The target was a DNA-binding response regulator from Leptolyngbyaceae.

Target sequence: MSQESLTPEQTTELLQWRDRKLSPKEIARQMGLRPAIVSEFLRGHTELLAQERQEKGELAPLVGCSINQGAIAELLEPKRNIFGKKKSSDDSKGMAQITVARMEKNRYLVSSFLIDYFCLGVKNALLKKCDRAKYEMLMQATSAGFGEELQEISLEQAQAIIFGSIDYAASLGFQPHPDFEEAKFILGPRLEKLQKIECGRSGKPFYIEGPRDNSGKIIRTLRESVGDGNFDYMAGVPAEFF

Starting binder: MAGLYIFAYYFRYFVERMLDAIEEILDAEDITPEQFQEILKQIKKVLEEIKKLEEKEKKKKSKK

The predicted pose of the binder on its target:
Amino acid sequence: MSQESLTPEQTTELLQWRDRKLSPKEIARQMGLRPAIVSEFLRGHTELLAQERQEKGELAPLVGCSINQGAIAELLEPKRNIFGKKKSSDDSKGMAQITVARMEKNRYLVSSFLIDYFCLGVKNALLKKCDRAKYEMLMQATSAGFGEELQEISLEQAQAIIFGSIDYAASLGFQPHPDFEEAKFILGPRLEKLQKIECGRSGKPFYIEGPRDNSGKIIRTLRESVGDGNFDYMAGVPAEFF
Amino acid sequence: MAGLYIFAYYFRYFVERMLDAIEEILDAEDITPEQFQEILKQIKKVLEEIKKLEEKEKKKKSKK
Repeated sequence: MSQESLTPEQTTELLQWRDRKLSPKEIARQMGLRPAIVSEFLRGHTELLAQERQEKGELAPLVGCSINQGAIAELLEPKRNIFGKKKSSDDSKGMAQITVARMEKNRYLVSSFLIDYFCLGVKNALLKKCDRAKYEMLMQATSAGFGEELQEISLEQAQAIIFGSIDYAASLGFQPHPDFEEAKFILGPRLEKLQKIECGRSGKPFYIEGPRDNSGKIIRTLRESVGDGNFDYMAGVPAEFF
Repeated sequence: MAGLYIFAYYFRYFVERMLDAIEEILDAEDITPEQFQEILKQIKKVLEEIKKLEEKEKKKKSKK
């Protein structure tokens, strides 16, 4: 089932294919390796390069870091009951989108992270290079889609929310979207002292079905990890609206 | 209460699809201002439809 570590020759070849813009799946096919082995190697390599660039002062300057405004009250400034327990808003959407941008030689290097802070963590992510006009289009579309203004947060706050939601989802048996591995480059190394982010809704995981989910598998995973009665869900709503 | 769940459900579906659309915008080499404004109009229209469904569910509950 598992494969041993890559040889130096395999490592060199793998990186040459990545430099030629092959995806992890395409690299795996070219080299006769399992896709998981290639993905794991690239994850570790990306983390090492980010650390090396930061140590050398080579990580491009941060020029944007934002979140949809409604998530701030829920995640960074939560209301609490008289016992000090977080009280989720009835209007909470359970979703946040964080956009991080760096200026790399007159181009924007941009990541956007779609976060399910009720249950599944990072549901999607992207990393792109673009010009200023495209960056502004991304920001306008994000604001329009949430129906909320976007608000600036610090990189530390973005990391707290992103990694906090990933850790929460992991405790339930879920991993972030695969594209997170490349997109997290923009965050730099994970900081050691991040604000604690309380995920879930009213003290429980709350799963709400998305368009590409295997909801049966997700619900089974929740039963196995926290047990019946210790999570809520909403799945199987008719798709007639869409 | 059911209206809030309906809004959250359809909103969840919508924002996941929206990120796909954003990626397409970023990948396009020649998107025009008119094309982009049409995309924004569609985004806002879908959100308005989701809000209408929420209001409809709230009215059903208030009549009981």

Every structure and change in binding described here was computed by a model, not measured.

The first mutant was F7M/A8E/E49N. On the binder's first helix, F7 lay against target K93 and A8 grazed target I208, while E49, on the second helix, had no lasting contact. In the prediction, this variant behaved as a binder equivalent to the starting design, which stayed in place. E8 formed a salt bridge with target R201, but M7 let go of K93 and N49 remained unengaged. The gain and the loss may have cancelled.

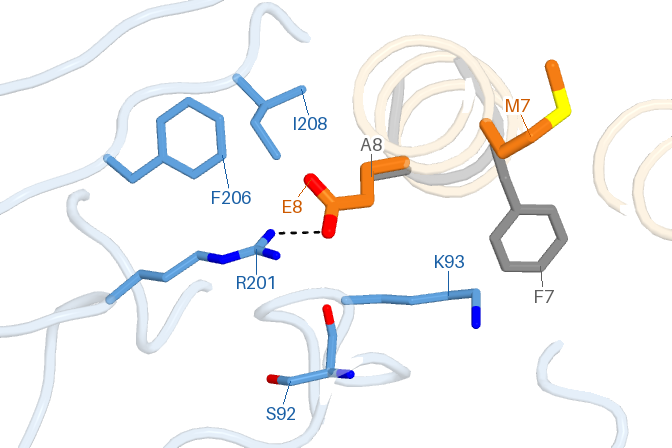
A8E and F7M near target K93, R201 and I208, with old side chains in gray, new ones in orange and target residues in blue. The close-ups each come from a single predicted structure, whose polar contacts are dashed; the text follows the consensus of the predictions, so the two can differ.

Next came Y13R/V15L/V46K. In the first helix, Y13 rested on target P211 and F242, and V15 on target L114 and F146; V46, in the second, had no regular partner. The predicted binding verdict: improved, making this the best design so far. R13 kept P211 and gripped target E209 through both a salt bridge and a backbone hydrogen bond. L15 sat against target M95 and F146, while K46 found no steady contact. Pairing with an acidic residue and extending a nonpolar side chain could both have helped, but neither was tested alone.

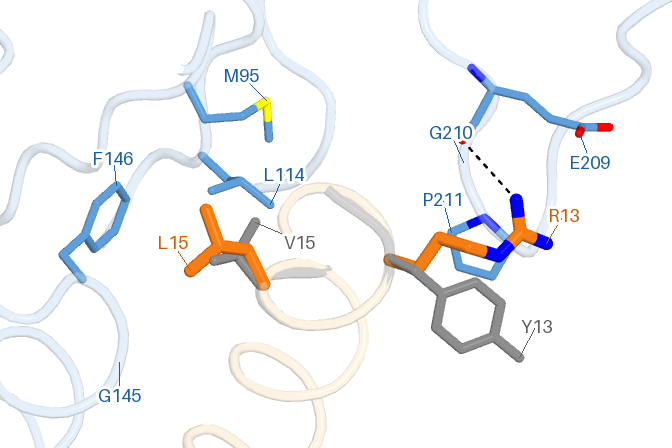
Y13R and V15L among target M95, L114, F146, E209 and P211.

On that new background, I6T/E23S altered two first-helix residues: I6, which touched target M234, and E23, which lay against target L126 and formed a salt bridge with K128. This pair tended to leave modelled binding alone and was not kept. T6 only brushed M234, and S23 held K128 by a hydrogen bond instead. New contacts elsewhere, including a hydrogen bond from binder D20 to target N124, may have compensated.

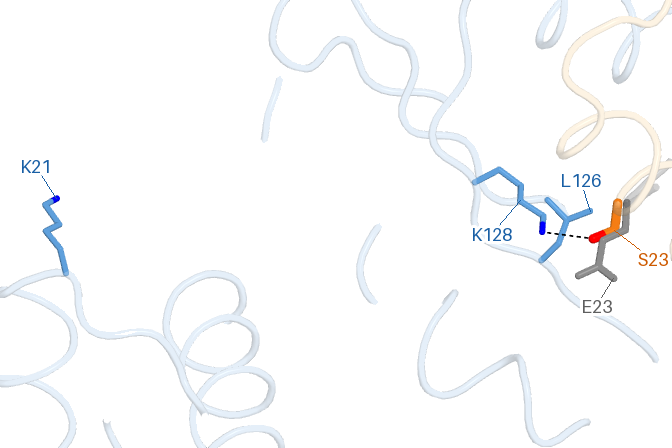
E23S beside target K21, L126 and K128.

In A2V/Y9Q, also on the first helix, the old A2 just reached target M234, while Y9 covered target I208 and M234 and hydrogen-bonded to E209. The mutant was predicted to bind about as well as the best design so far, which stood. V2 had no stable contact. Q9 lost the E209 bond but lay along target I208, M234 and V237 and bonded to the M234 backbone, suggesting that glutamine could do much of the ring's job.

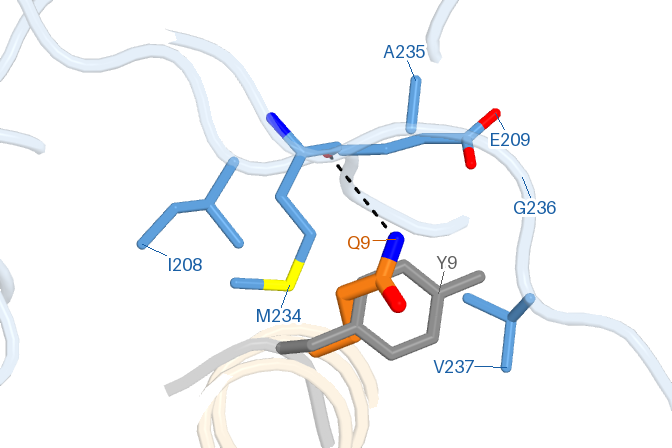
Y9Q with target I208, E209, M234 and V237.

F14L/L19F exchanged residue types within the first helix. F14 had leaned on target G145, and L19 on target L114, N124 and L126. The computed verdict was better binding, and both replacements were carried forward. F19 retained the leucine's partners and added target Q97, S112 and A125, so its broad ring plausibly covered these strands more fully. L14 met target F242, while binder L15 took over G145 and binder M18 shifted onto target A141 and T142. The benefit could have come from either replacement or from this shared repacking.

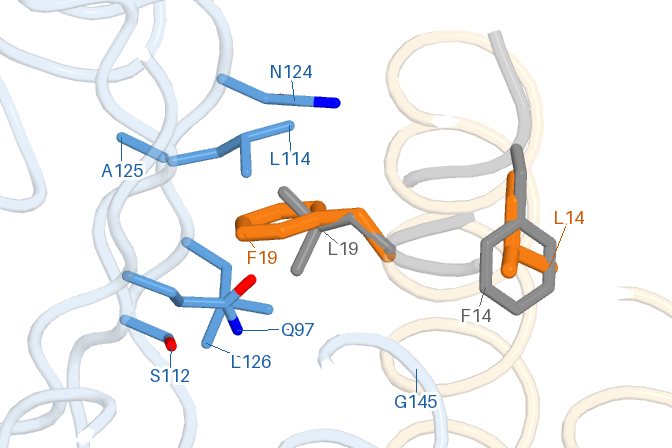
L19F and F14L with target Q97, S112, L114, N124, L126 and G145.

Then there was I25W/I50R. Near the end of the first helix, I25 touched target M137 and made a backbone hydrogen bond to K134; on the second, I50 nestled against target F241 and F242. Together the replacements made predicted binding far worse, and they were dropped. W25 preserved the old contacts and added packing against K134, although binder I31 lost target M137. R50 lost both phenylalanines. Trading a nonpolar partner of those rings for a charged residue was a likely cost, but the bulky tryptophan may also have disturbed its neighbors.

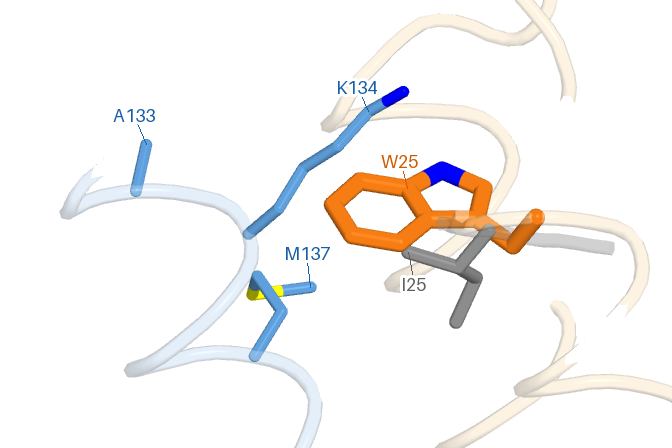
I25W next to target A133, K134 and M137.

A2K/E23K put two lysines into the first helix. At this stage A2 had no consistent contact, and E23 touched target L126 close to the like charge of target D179. The variant behaved, in the model, much like the best design so far and was set aside. K2 stayed free, whereas K23 formed a salt bridge with D179 and hydrogen bonds to target N124 and the A125 backbone. These attractive contacts did not explain the flat result, though exposed polar pairs often gain little over contact with water.

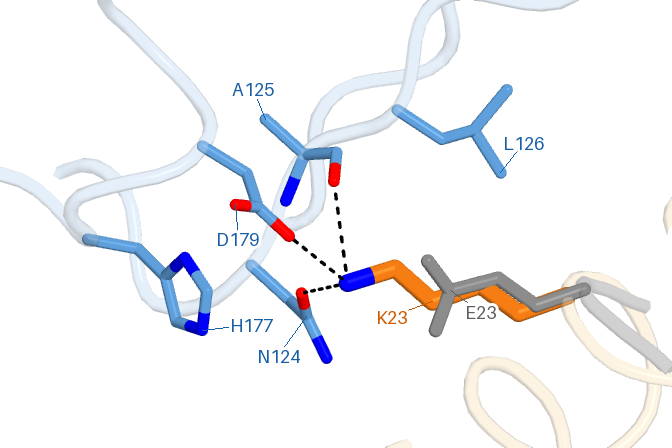
E23K among target N124, A125, L126 and D179.

L47A/E54F/K61R lay wholly in the second helix. L47 skimmed the target from A144 to G147, and neither E54 nor K61 had a settled partner. The verdict on predicted binding: steady, with nothing carried forward. A47 still brushed A144 and G145, F54 reached target D91, and R61 stayed unengaged. These positions seemed peripheral to the interface.

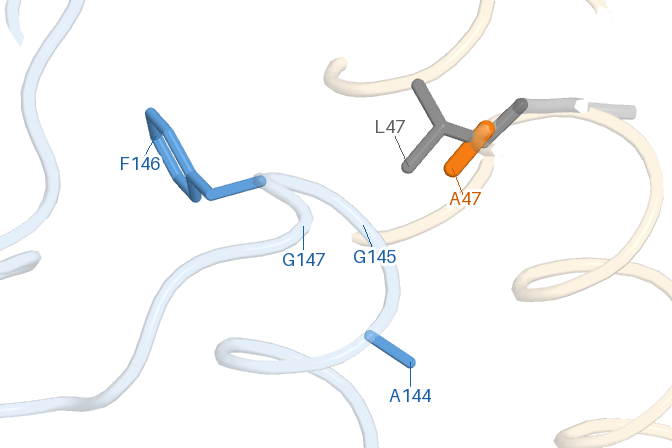
L47A facing target A144, G145, F146 and G147.

Back on the first helix came F11Q/L15Q/F19W. F11 had contacted target K93 and F146; L15, target M95, L114, G145 and F146; and F19, the target strands around L114 and L126. The trio made little difference to expected binding and was not adopted. Q11 hydrogen-bonded to the F146 backbone, Q15 still touched M95 and F146, and W19 added target F113 to the existing patch. The new bond and larger ring may have offset the reduced nonpolar packing at 11 and 15.

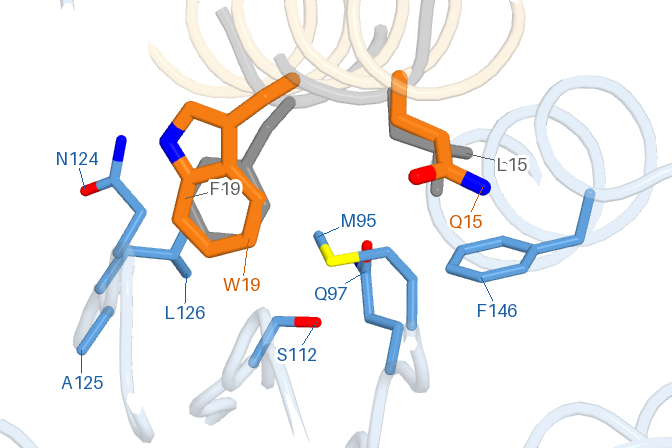
F19W and L15Q with target M95, Q97, S112, N124, L126 and F146.

R12D/E54F reversed a charge in the first helix. R12 had formed a salt bridge with target D116, bonded to the K93 backbone and lain against M95 and I208; E54, in the second helix, was unengaged. The mutant emerged as a predicted equal of the best design so far, without displacing it. D12 gave up those contacts for a salt bridge with target K123, and F54 found no partner this time. With both charges nearby, the target could apparently accommodate either sign here.

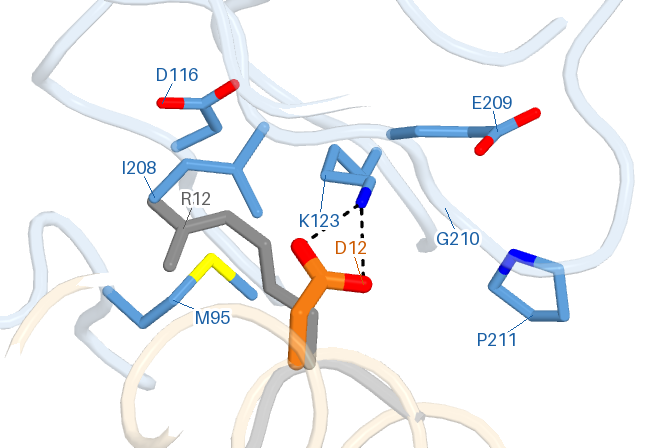
R12D near target M95, D116, K123 and I208.

At the start of the first helix, A2K/Y5M replaced the unengaged A2 along with Y5, which rested on target F206 and M234. The model's verdict was unchanged binding, so neither replacement was kept. K2 only grazed M234, and M5 held both of the tyrosine's partners. A flexible nonpolar chain appeared sufficient for this patch.

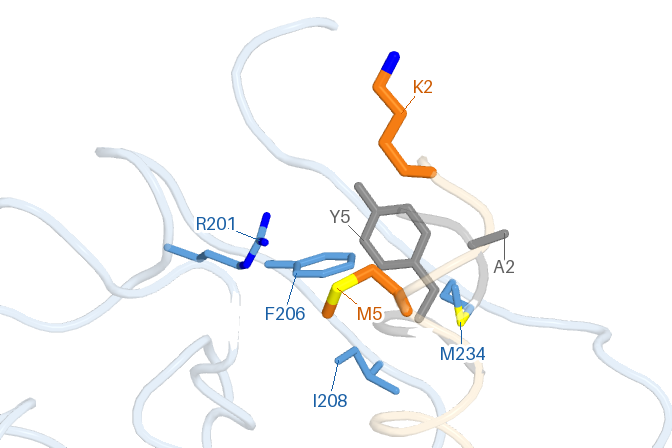
Y5M and A2K beside target R201, F206, I208 and M234.

A2K/A28S combined the same lysine with a replacement in the loop between the binder's helices, where A28 made a backbone hydrogen bond to target K134. This combination left predicted binding about where it was and went no further. K2 had no regular contact, and S28 kept the bond, as one might expect of a main-chain interaction. Binder I25 and L26 lost their own backbone bonds to K134, suggesting that not all of these were needed.

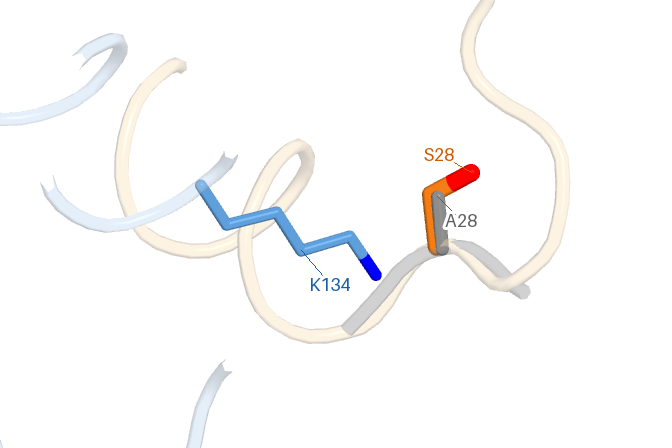
A28S next to target K134.

In E16K/F19I, both sites were on the first helix. E16 had touched target L114 and P211 and formed salt bridges with K123 and R212, while F19 spread across the target's strands. The variant was computed to be on a par with the best design so far, which was retained. K16 kept only P211, and I19 only target L114 and N124. The contacts did not explain why so much loss was tolerated, and the result cautioned against calling a ring at 19 essential.

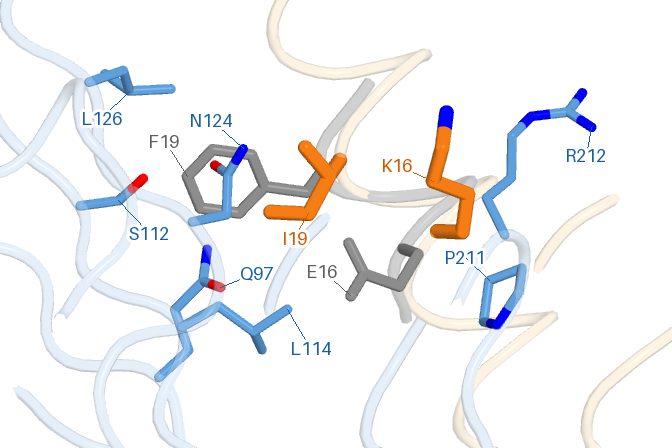
F19I and E16K with target L114, N124, L126, P211 and R212.

F7G/R12W/K52E followed. In the first helix, F7 lay on target K93, and R12 engaged target K93, M95, D116 and I208; K52, in the second, had no stable contact. Predicted binding verdict: about the same, and the mutant was left behind. G7 scarcely reached K93, and E52 stayed free. W12 fitted against target M95, L114, D116, K123 and I208, so broad packing may have substituted for the arginine's polar bonds.

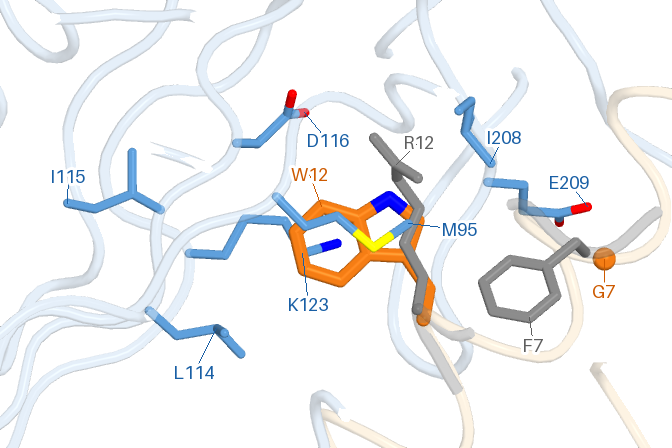
R12W and F7G with target M95, L114, D116, K123 and I208.

A8N/K61R changed one residue on each helix: A8, lightly touching target I208, and K61, without a partner. The pair had little effect on modelled binding and was not retained. N8 hydrogen-bonded to the backbone of target S92 and touched K93 and I208, while R61 remained free. Binder R12 meanwhile lost its salt bridge to target D116, perhaps cancelling the gain.

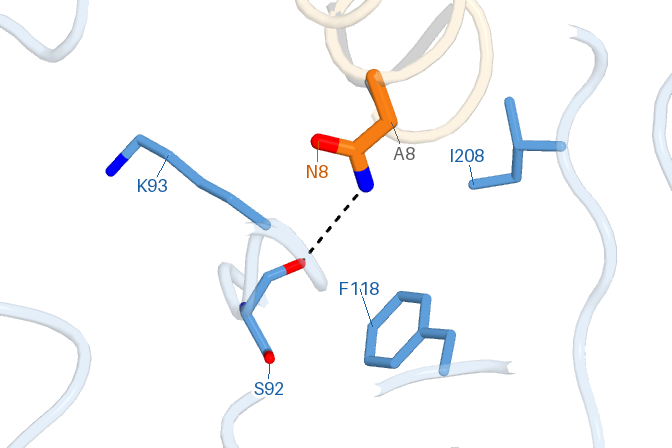
A8N among target S92, K93, F118 and I208.

L15V/I25N altered two nonpolar residues of the first helix. L15 had contacted target M95, L114, G145 and F146, and I25 had rested on target M137 while its backbone bonded to K134. This variant behaved as a compromised binder in the prediction and was discarded. V15 reached only M95 and F146. N25 kept the backbone bond but lost M137, as did binder I31. Thinner nonpolar packing was the likely cause. Since Q15 had been tolerated with the same reduced contacts, suspicion leaned toward position 25, although neither replacement was isolated.

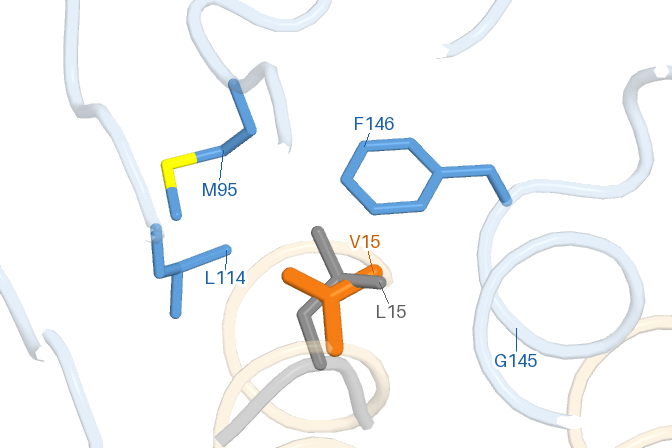
L15V facing target M95, L114, G145 and F146.

The best design overall was therefore Y13R/F14L/L15 in place of V15/L19F/V46K, the product of the second and fifth mutants. It had a confidently modelled interface and was predicted to bind better than the start.

Final sequence: MAGLYIFAYYFRRLLERMFDAIEEILDAEDITPEQFQEILKQIKKKLEEIKKLEEKEKKKKSKK

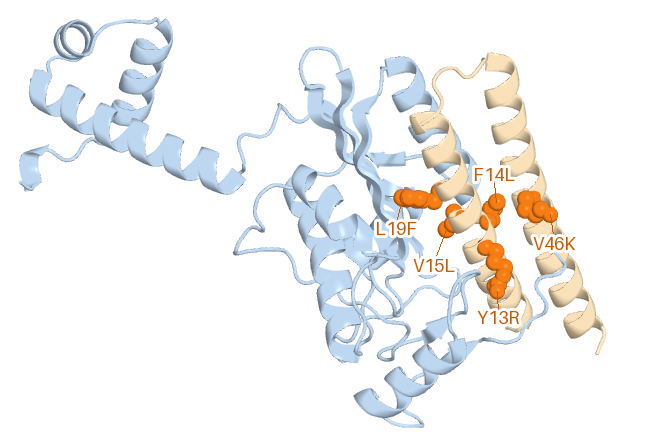
The whole final complex, with the target in pale blue, the binder in pale orange and the side chains that differ from the start as orange spheres.

What the predictions favored was a long first helix laying nonpolar side chains across the target's strands and the neighboring helix. Leucine at binder position 15 covered target M95, L114 and F146, and phenylalanine at 19 covered the strands around target L126, with tryptophan or isoleucine also tolerated there alongside other replacements. Arginine at 13 paired with target E209, and isoleucine at 25 sat on target M137. The target's F241 and F242 formed another patch, met by binder Y10, L14 and I50 and, in the final model, K46. Because the replacements came in groups, these individual roles remained inferences.

The predictions were forgiving at binder positions 5, 7, 8, 9, 12, 16 and 23, and an extra salt bridge or hydrogen bond was no guarantee of progress. What they disfavored was a bulky residue at 25 combined with a charge at 50, or a polar residue at 25 combined with a shorter side chain at 15. They favored keeping medium-sized nonpolar side chains at all three positions.